Mutating a minibinder against a BLUF domain protein

The target is the BLUF domain-containing protein from Phenylobacterium zucineum.

Target sequence: MAPARRTDERPAPALQRLIYASAATPETAADMAGVLDDILQAGRACNAALGVTGALLVCDGWFLQLLEGPKESVRQVYGAVSSDRRHTDLRLIENRPAAVRQFGDWSLCCGVFRPDDEAFAGEPAMRDGFRPETLTPASSLGLLSILRDLQHGAGAGGLDSARPAA

Starting binder, 86 residues: MEELIKKYNGKKVKIKGKEYIAIYGKKFTELFKYAKEILKEYENVEIVLIGEVPPKDKKELNKPRYVMLVREVSAKKRKKKFPFDL

In silico complex, binder last:
């Protein structure tokens, strides 16, 4: 029995990035916490098996989502998202190759986000409240990066981080 | 705020120069329940984020952890309640 070829293939930089927004249905909005628990439970293994990472921001009844991974894997995940009845009004914001993963520490960096001061509320995408119709690739990534950074900081702060209290 | 930290086993954290109270949980539903209690009981706080923290190592990949970030605000400047309250 010949083993499958174990090649030391360098990870090809053939990553695809998709960013899209959608509106939660009224039923989903009424049970957002339960829906998010279901999404993460179902999505962790699937995304990991497909080599997909990403982020899901929930704000004002809208989802803003980013997927990154091999092109066919991202296409497969997006197909499932497009058929999901828990949201409507799906809007593609970006679909392009990417050089590096922005959210590689998660299968899905998920959070319900609300800026807590004017420094964060000054983001262009949050200027008059969250307005999905005005999102661009740059402003979407900006919001998702804030989510990522807050969740990283909260994770590090939950243990003795490199910030010596001493 | 010290009473809130003690009740929810929270921790003070500083992220990008801002101070928060971090409260950890096992599910979004658990943390949403805490958020509702906190907003009902305290007029001087805001919920900033409820989200998933990154795993510390591979042993924690199947034990996801979640965090809620709470910030102290003046009651006069407190924005509307947590946006997913119906």
């Amino acid at each position: 029995m010949a083993p499958a070829r174990r090649t030391d293939e360098r990870p090809a930089p053939a990553l695809q990035r998709l960013i899209y927004a959608s509106a939660a249905t009224p039923e989903t909005a009424a049970d957002m916490a339960g829906v998010l628990d279901d999404i993460l439970q179902a999505g962790r293994a699937c995304n990991a098996a497909l080599g997909v990472t990403g982020a899901l921001l929930v704000c004002d009844g809208w989802f803003l989502q980013l997927l990154e991974g091999p092109k066919e894997s991202v296409r497969q995940v997006y197909g499932a998202v497009s058929s999901d009845r828990r949201h409507t009004d799906l809007r593609l914001i970006e679909n392009r190759p990417a050089a590096v993963r922005q959210f590689g520490d998660w299968s899905l960096c998920c959070g319900v986000f609300r800026p807590d001061d004017e420094a964060f509320a000054g983001e262009p995408a949050m200027r008059d409240g969250f307005r999905p119709e005005t999102l661009t690739p740059a402003s979407s990534l900006g919001l998702l990066s804030i989510l990522r950074d807050l969740q990283h900081g909260a994770g590090a702060g939950g243990l003795d981080s490199a910030r010596p209290a001493a | 705020m010290e009473e809130l930290i003690k009740k929810y086993n929270g921790k003070k954290v500083k992220i990008k120069g801002k101070e928060y109270i971090a409260i950890y949980g096992k599910k979004f539903t658990e943390l949403f329940k805490y958020a509702k209690e906190i907003l009902k009981e305290y007029e001087n706080v805001e919920i900033v984020l409820i989200g998933e923290v990154p795993p510390k190592d591979k042993k924690e990949l199947n034990k996801p952890r979640y965090v809620m970030l709470v910030r102290e605000v003046s009651a006069k400047k407190r924005k509307k309640k947590f946006p997913f309250d119906l």

All structures and binding outcomes here are computed predictions, and none has been measured.

Consider K11R, on the binder's first strand, where lysine only grazes the target's G157 and G158. Predicted affinity is neither raised nor lowered relative to the starting design, which remains the baseline for comparison. Arginine keeps the positive charge and grazes the same glycines, which offer it no side chain to pair with.

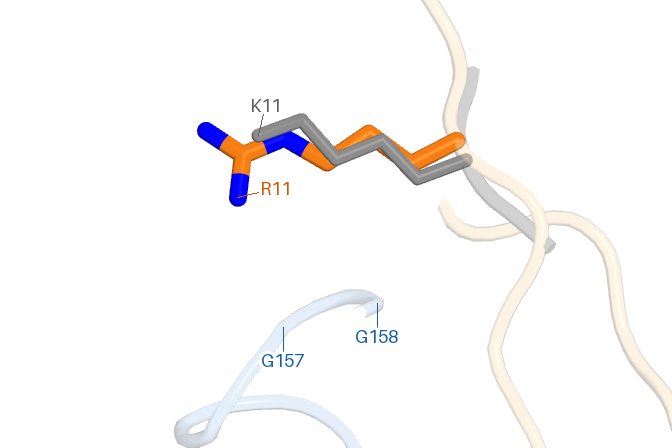
K11R near target G157 and G158, with the old side chain gray, the new one orange and target residues blue. Dashes in these pictures mark polar contacts in a single prediction; some don't hold up in repeat predictions, and the text doesn't count them.

The next mutant combines K14D and F82Q. Binder K14, on the first strand, has no lasting target contact, while loop residue F82 rests on target V112. If both go ahead, the baseline is expected to be matched, so it stays. D14 remains out of contact, Q82 only brushes target R114, and two hydrogen bonds to R114 disappear. The phenylalanine seems dispensable, at least in this pairing.

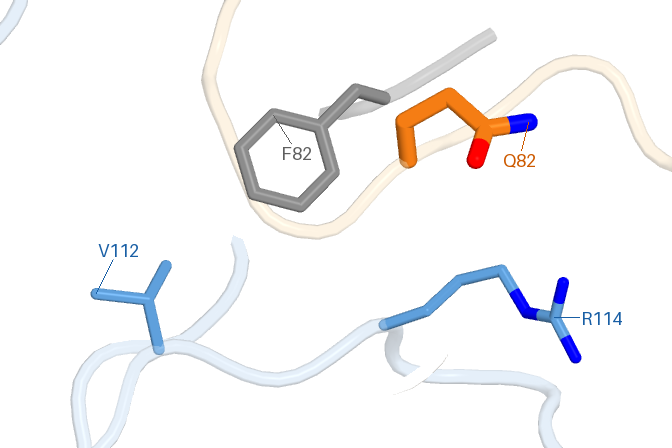
F82Q with target V112 and R114.

Let's talk about F32L with F84D. F32, in the binder's second helix, touches target A33 and V112, and loop residue F84 lies against target V58 and V112. The pair hurts predicted binding and is discarded. L32 keeps only A33, and D84 makes no stable contact. Both rings have left V112, and a charged aspartate probably suits that nonpolar patch poorly, though the two effects are not separated.

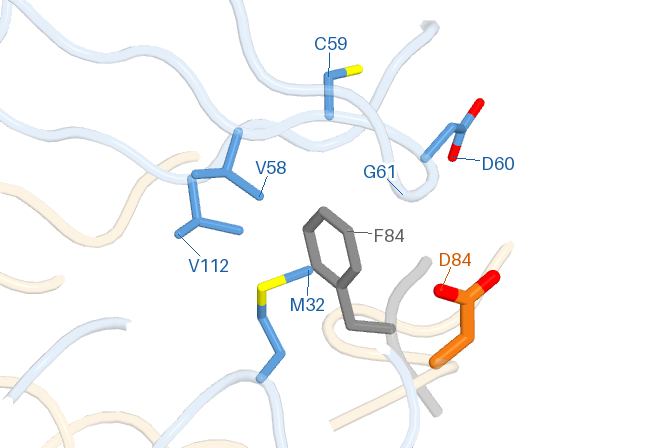
F84D with target V58, V112 and their neighbors.

K18R changes a lysine on the binder's second strand that just reaches target A119. Its computed effect on binding is neutral, and the baseline stands. Arginine leans on target E118 and hydrogen bonds to its backbone, but binder K81 loses its bond to target R114. Gains and losses may simply cancel.

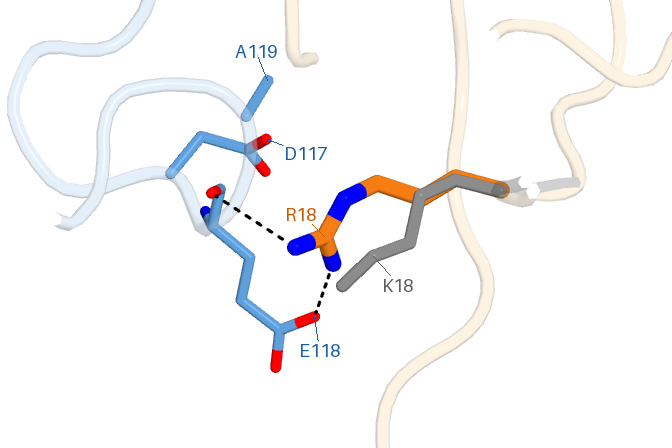
K18R with target D117, E118 and A119.

Now K14W comes with L49Y. K14 has no regular partner, whereas L49, on the binder's third strand, nestles among target G111, F113, L150 and Q151. This mutant is predicted to engage the target less strongly than the baseline and is set aside. W14 skims target R163 and A165. Y49 keeps F113 and L150 and hydrogen bonds to Q151, but the binder settles differently: its I15 and Y20 leave target L150, and its K16 loses a salt bridge to target D149. Tyrosine may be too bulky for this site, although the tryptophan could contribute.

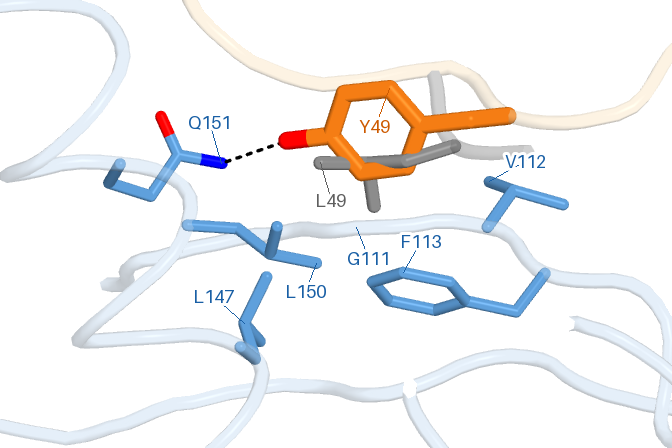
L49Y with target G111, F113, L150 and Q151.

P54M replaces a binder loop proline that sits against target W106 and H152. The prediction is no gain and no loss, so proline stays. Methionine keeps W106 and trades H152 for D105, suggesting that either nonpolar side chain can cover the tryptophan.

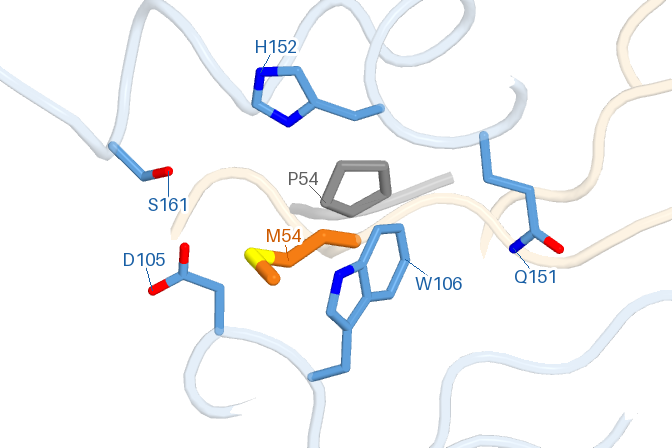
P54M with target D105, W106 and H152.

Consider V13S with G51Q. Binder V13, on the first strand, lightly touches target G157, and G51, on the third, lies close to target C110, G111 and Q151. Predicted affinity falls sharply, and neither mutation is kept. S13 grazes target A154. Q51 presses on target Q151, while binder L49 loses that residue and binder E52 loses its hydrogen bond to target W106. Adding a side chain where the two proteins' strands pair may force the neighbors to adjust, but serine could also weaken the binder's own packing.

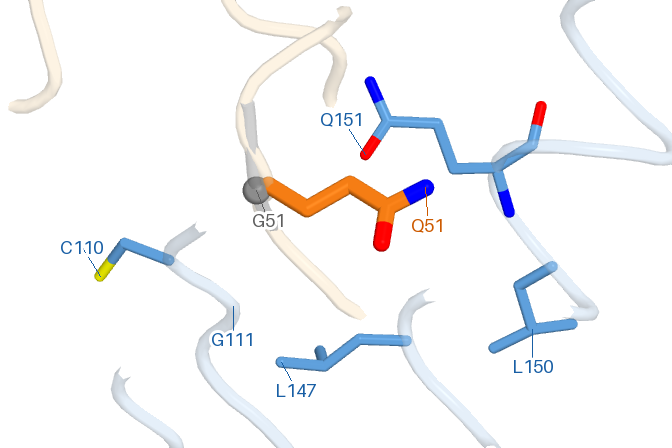
G51Q with target C110, G111 and Q151.

V13Y alters the same binder valine, with its faint contact to target G157. If it goes ahead, the modelled binding matches the baseline, which is retained. Tyrosine lies along target G157 and G158 and hydrogen bonds to their backbone. These residues are near the target's end and may be too mobile for extra contacts to count for much.

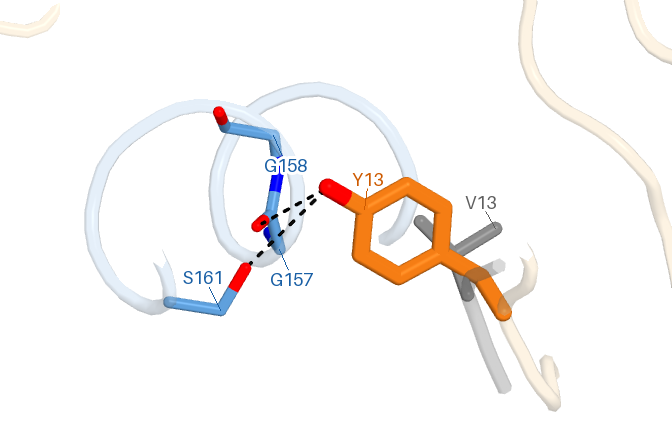
V13Y with target G157, G158 and S161.

Let's talk about E52K. This glutamate on the binder's third strand forms a salt bridge with target R44, while its backbone hydrogen bonds to target W106, Q151 and C110. The charge reversal leaves predicted binding essentially unchanged and is not adopted. Lysine puts a positive charge near R44 and keeps only the backbone pairing with C110. That so much can go suggests the salt bridge contributes little overall.

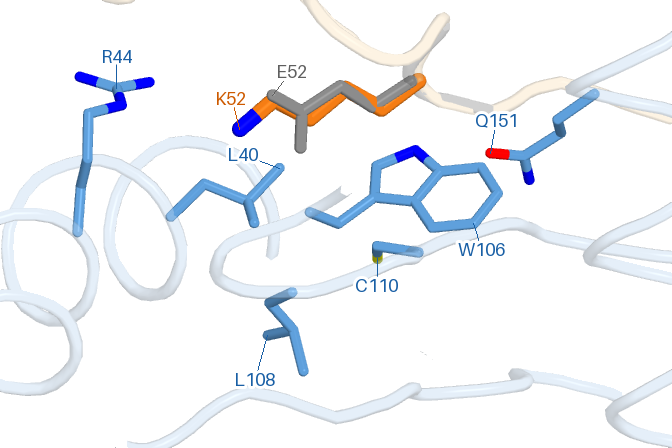
E52K with target R44, W106, C110 and Q151.

L49M changes the binder leucine that contacts target G111, F113, L150 and Q151. The computed effect is neutral, so leucine remains. Methionine holds F113 and Q151, though binder V48 loses its backbone bond to target R114. A flexible nonpolar chain of similar size apparently fills the space adequately.

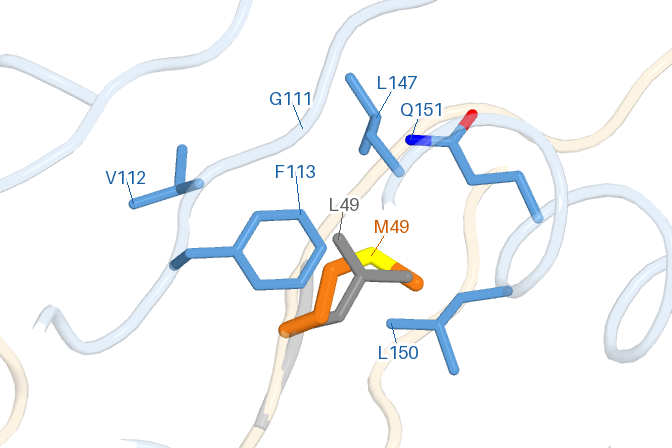
L49M with target F113, L150 and Q151.

K14Y places a ring at a first-strand binder position whose lysine has no consistent target contact. This mutant is expected to engage the target about as strongly as the baseline and is not carried forward. Tyrosine merely brushes target D160. Like aspartate and tryptophan before it, it finds little to hold, so position 14 looks peripheral.

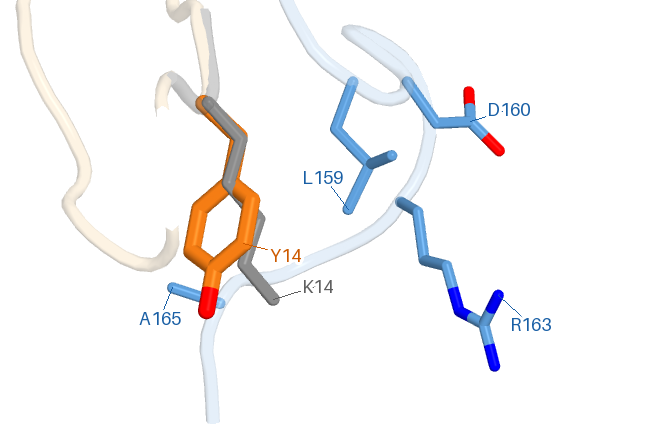
K14Y with target D160 and nearby L159, R163 and A165.

F32H replaces the binder's helical phenylalanine beside target A33 and V112. No gain or loss is predicted, and the baseline holds. Histidine keeps A33 and gives up V112, just as leucine did, while binder F84 now reaches A33 too. This points toward F84D as the costlier half of the earlier pair, without proving it.

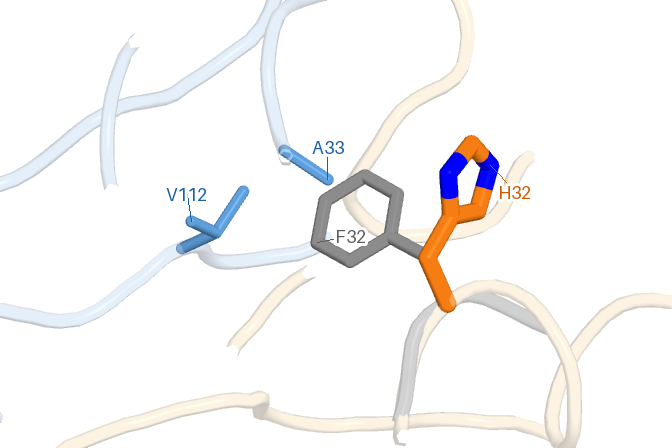
F32H with target A33 and V112.

Consider L49I, again at the binder leucine among target G111, F113, L150 and Q151. Computed affinity stays level, and the baseline is unchanged. Isoleucine retains all of these but G111. Together with methionine and tyrosine, it suggests that a medium-sized nonpolar side chain matters more here than exact shape.

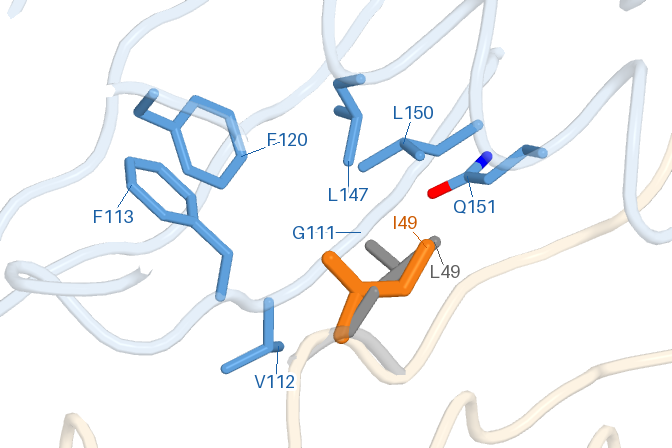
L49I with target F113, L150 and Q151.

E52N removes the binder glutamate that pairs with target R44 and bonds through its backbone to target W106, Q151 and C110. If it goes ahead, the baseline is predicted to be outperformed, so this mutant becomes the new baseline. Asparagine gives up the salt bridge but keeps the backbone bonds, and its side chain adds hydrogen bonds to the backbone of target L108 and C110 and to Q151. A short amide can both donate and accept, which probably lets it fit the target's strand edge in a way that neither glutamate nor lysine does.

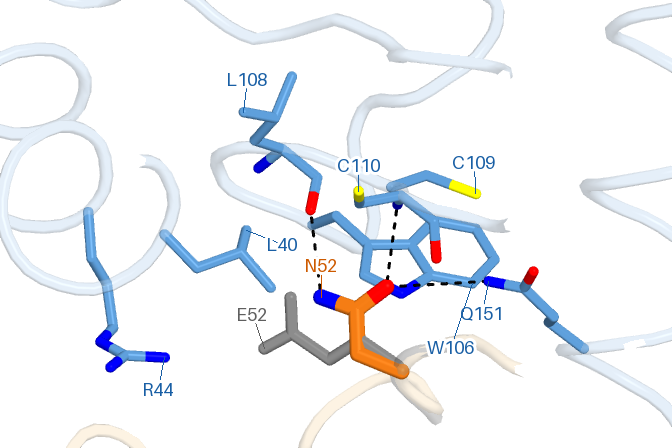
E52N with target R44, L108, C110 and Q151.

Let's talk about I15Y with G51Y, made on top of E52N. Binder I15, on the first strand, rests on target L150, G153 and A154, and G51 just meets target C110, G111 and Q151. The pair makes little difference to predicted binding and is not kept. Y15 contacts target A119, L150 and L159, and Y51 also reaches L150. The binder repositions, losing the salt bridge between its K16 and target D149 but gaining contacts elsewhere. Position 51 can therefore carry a large side chain in this setting, perhaps because the rearrangement compensates.

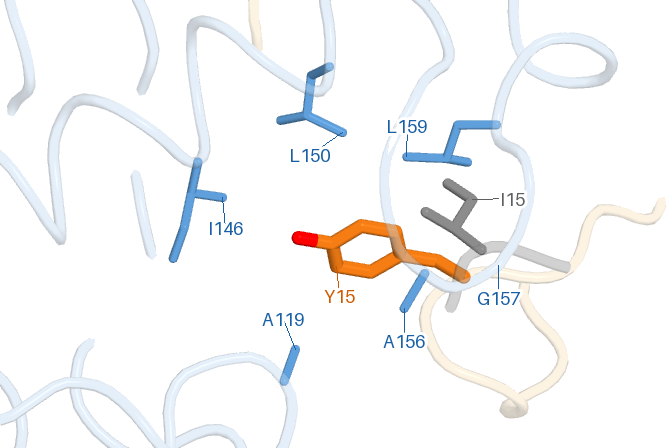
I15Y with target A119, L150 and L159, the old binder superimposed on the new pose.

E46D shortens a glutamate on the binder's third strand that forms a salt bridge with target R114 but also sits near negatively charged target D117. The modelled effect on binding is neutral, so glutamate stays. Aspartate only grazes R114. Losing an attraction and a repulsion together may leave the balance where it was.

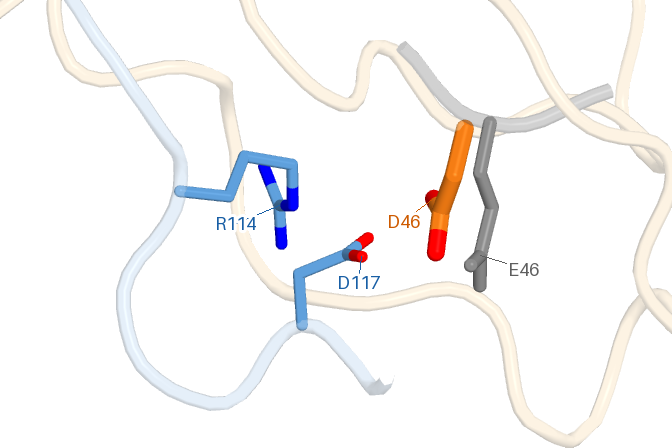
E46D with target R114 and D117.

V48I comes with Y66I. Binder V48, on the third strand, pairs its backbone with target R114 and touches D117, while Y66, on the fourth, lies against target L40. This mutant is predicted to engage the target more strongly than the baseline and replaces it. I48 keeps the backbone bond but leaves D117, and I66 only skims L40. Nearby, binder P64 moves onto L40, the backbone of binder L61 bonds to target R44, and binder R71 switches its salt bridge from target D117 to D116. The isoleucines' own contacts do not explain the gain. They may help their neighbors settle, and neither can be credited alone.

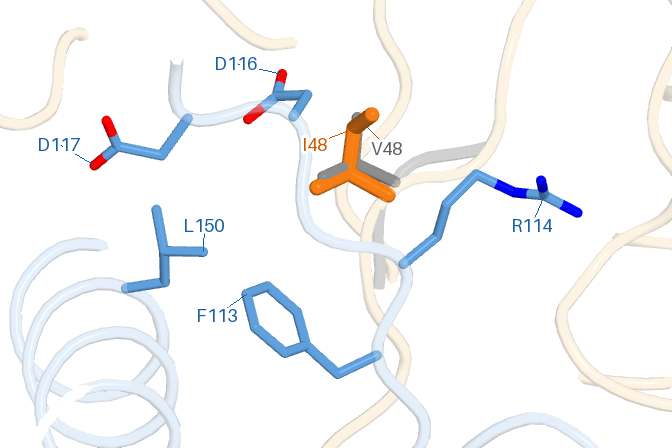
V48I with target R114, D116 and D117.

The best design overall carries V48I, E52N and Y66I. It is predicted to bind far better than the starting design, with a confidently modelled interface.

Final binder: MEELIKKYNGKKVKIKGKEYIAIYGKKFTELFKYAKEILKEYENVEIILIGNVPPKDKKELNKPRIVMLVREVSAKKRKKKFPFDL

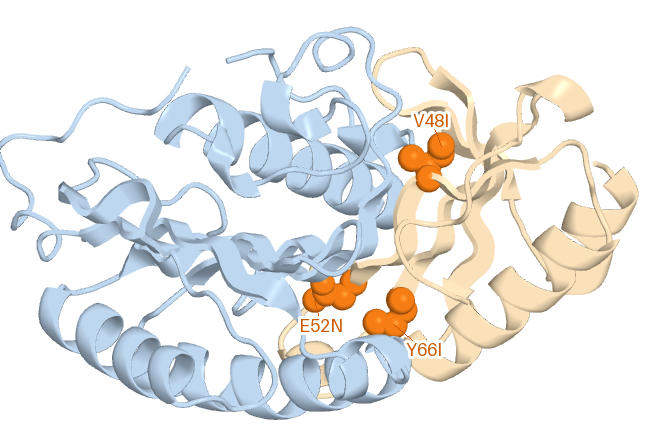
The final complex, with the target pale blue, the binder pale orange and side chains that differ from the start as orange spheres.

For this target, the predictions favor a binder strand that pairs backbone to backbone with the target's, joining binder positions 48, 50 and 52 to target R114, V112 and C110. Position 52 does best with asparagine, whose amide adds hydrogen bonds along that edge. Position 49 suits leucine, isoleucine or methionine against target F113 and the helix bearing L150 and Q151. Glycine is the conservative choice at 51, and isoleucines at 48 and 66 are favored as a pair.

On either side of that strand, the models favor nonpolar cover. Binder I15, Y20 and L69 meet target L150, P54 covers target W106, and F28, F32 and F84 line the surface around target M32, A33, L36 and V112. Binder T29 and K16 add polar links to target D37 and D149.

The changes to avoid are tyrosine at 49, aspartate at 84 and glutamine at 51, with the caution that each accompanied a second mutation when predicted binding fell. Extra contacts from peripheral positions 13 and 18 bring no computed benefit, and the salt bridges from 46 and 52 appear expendable.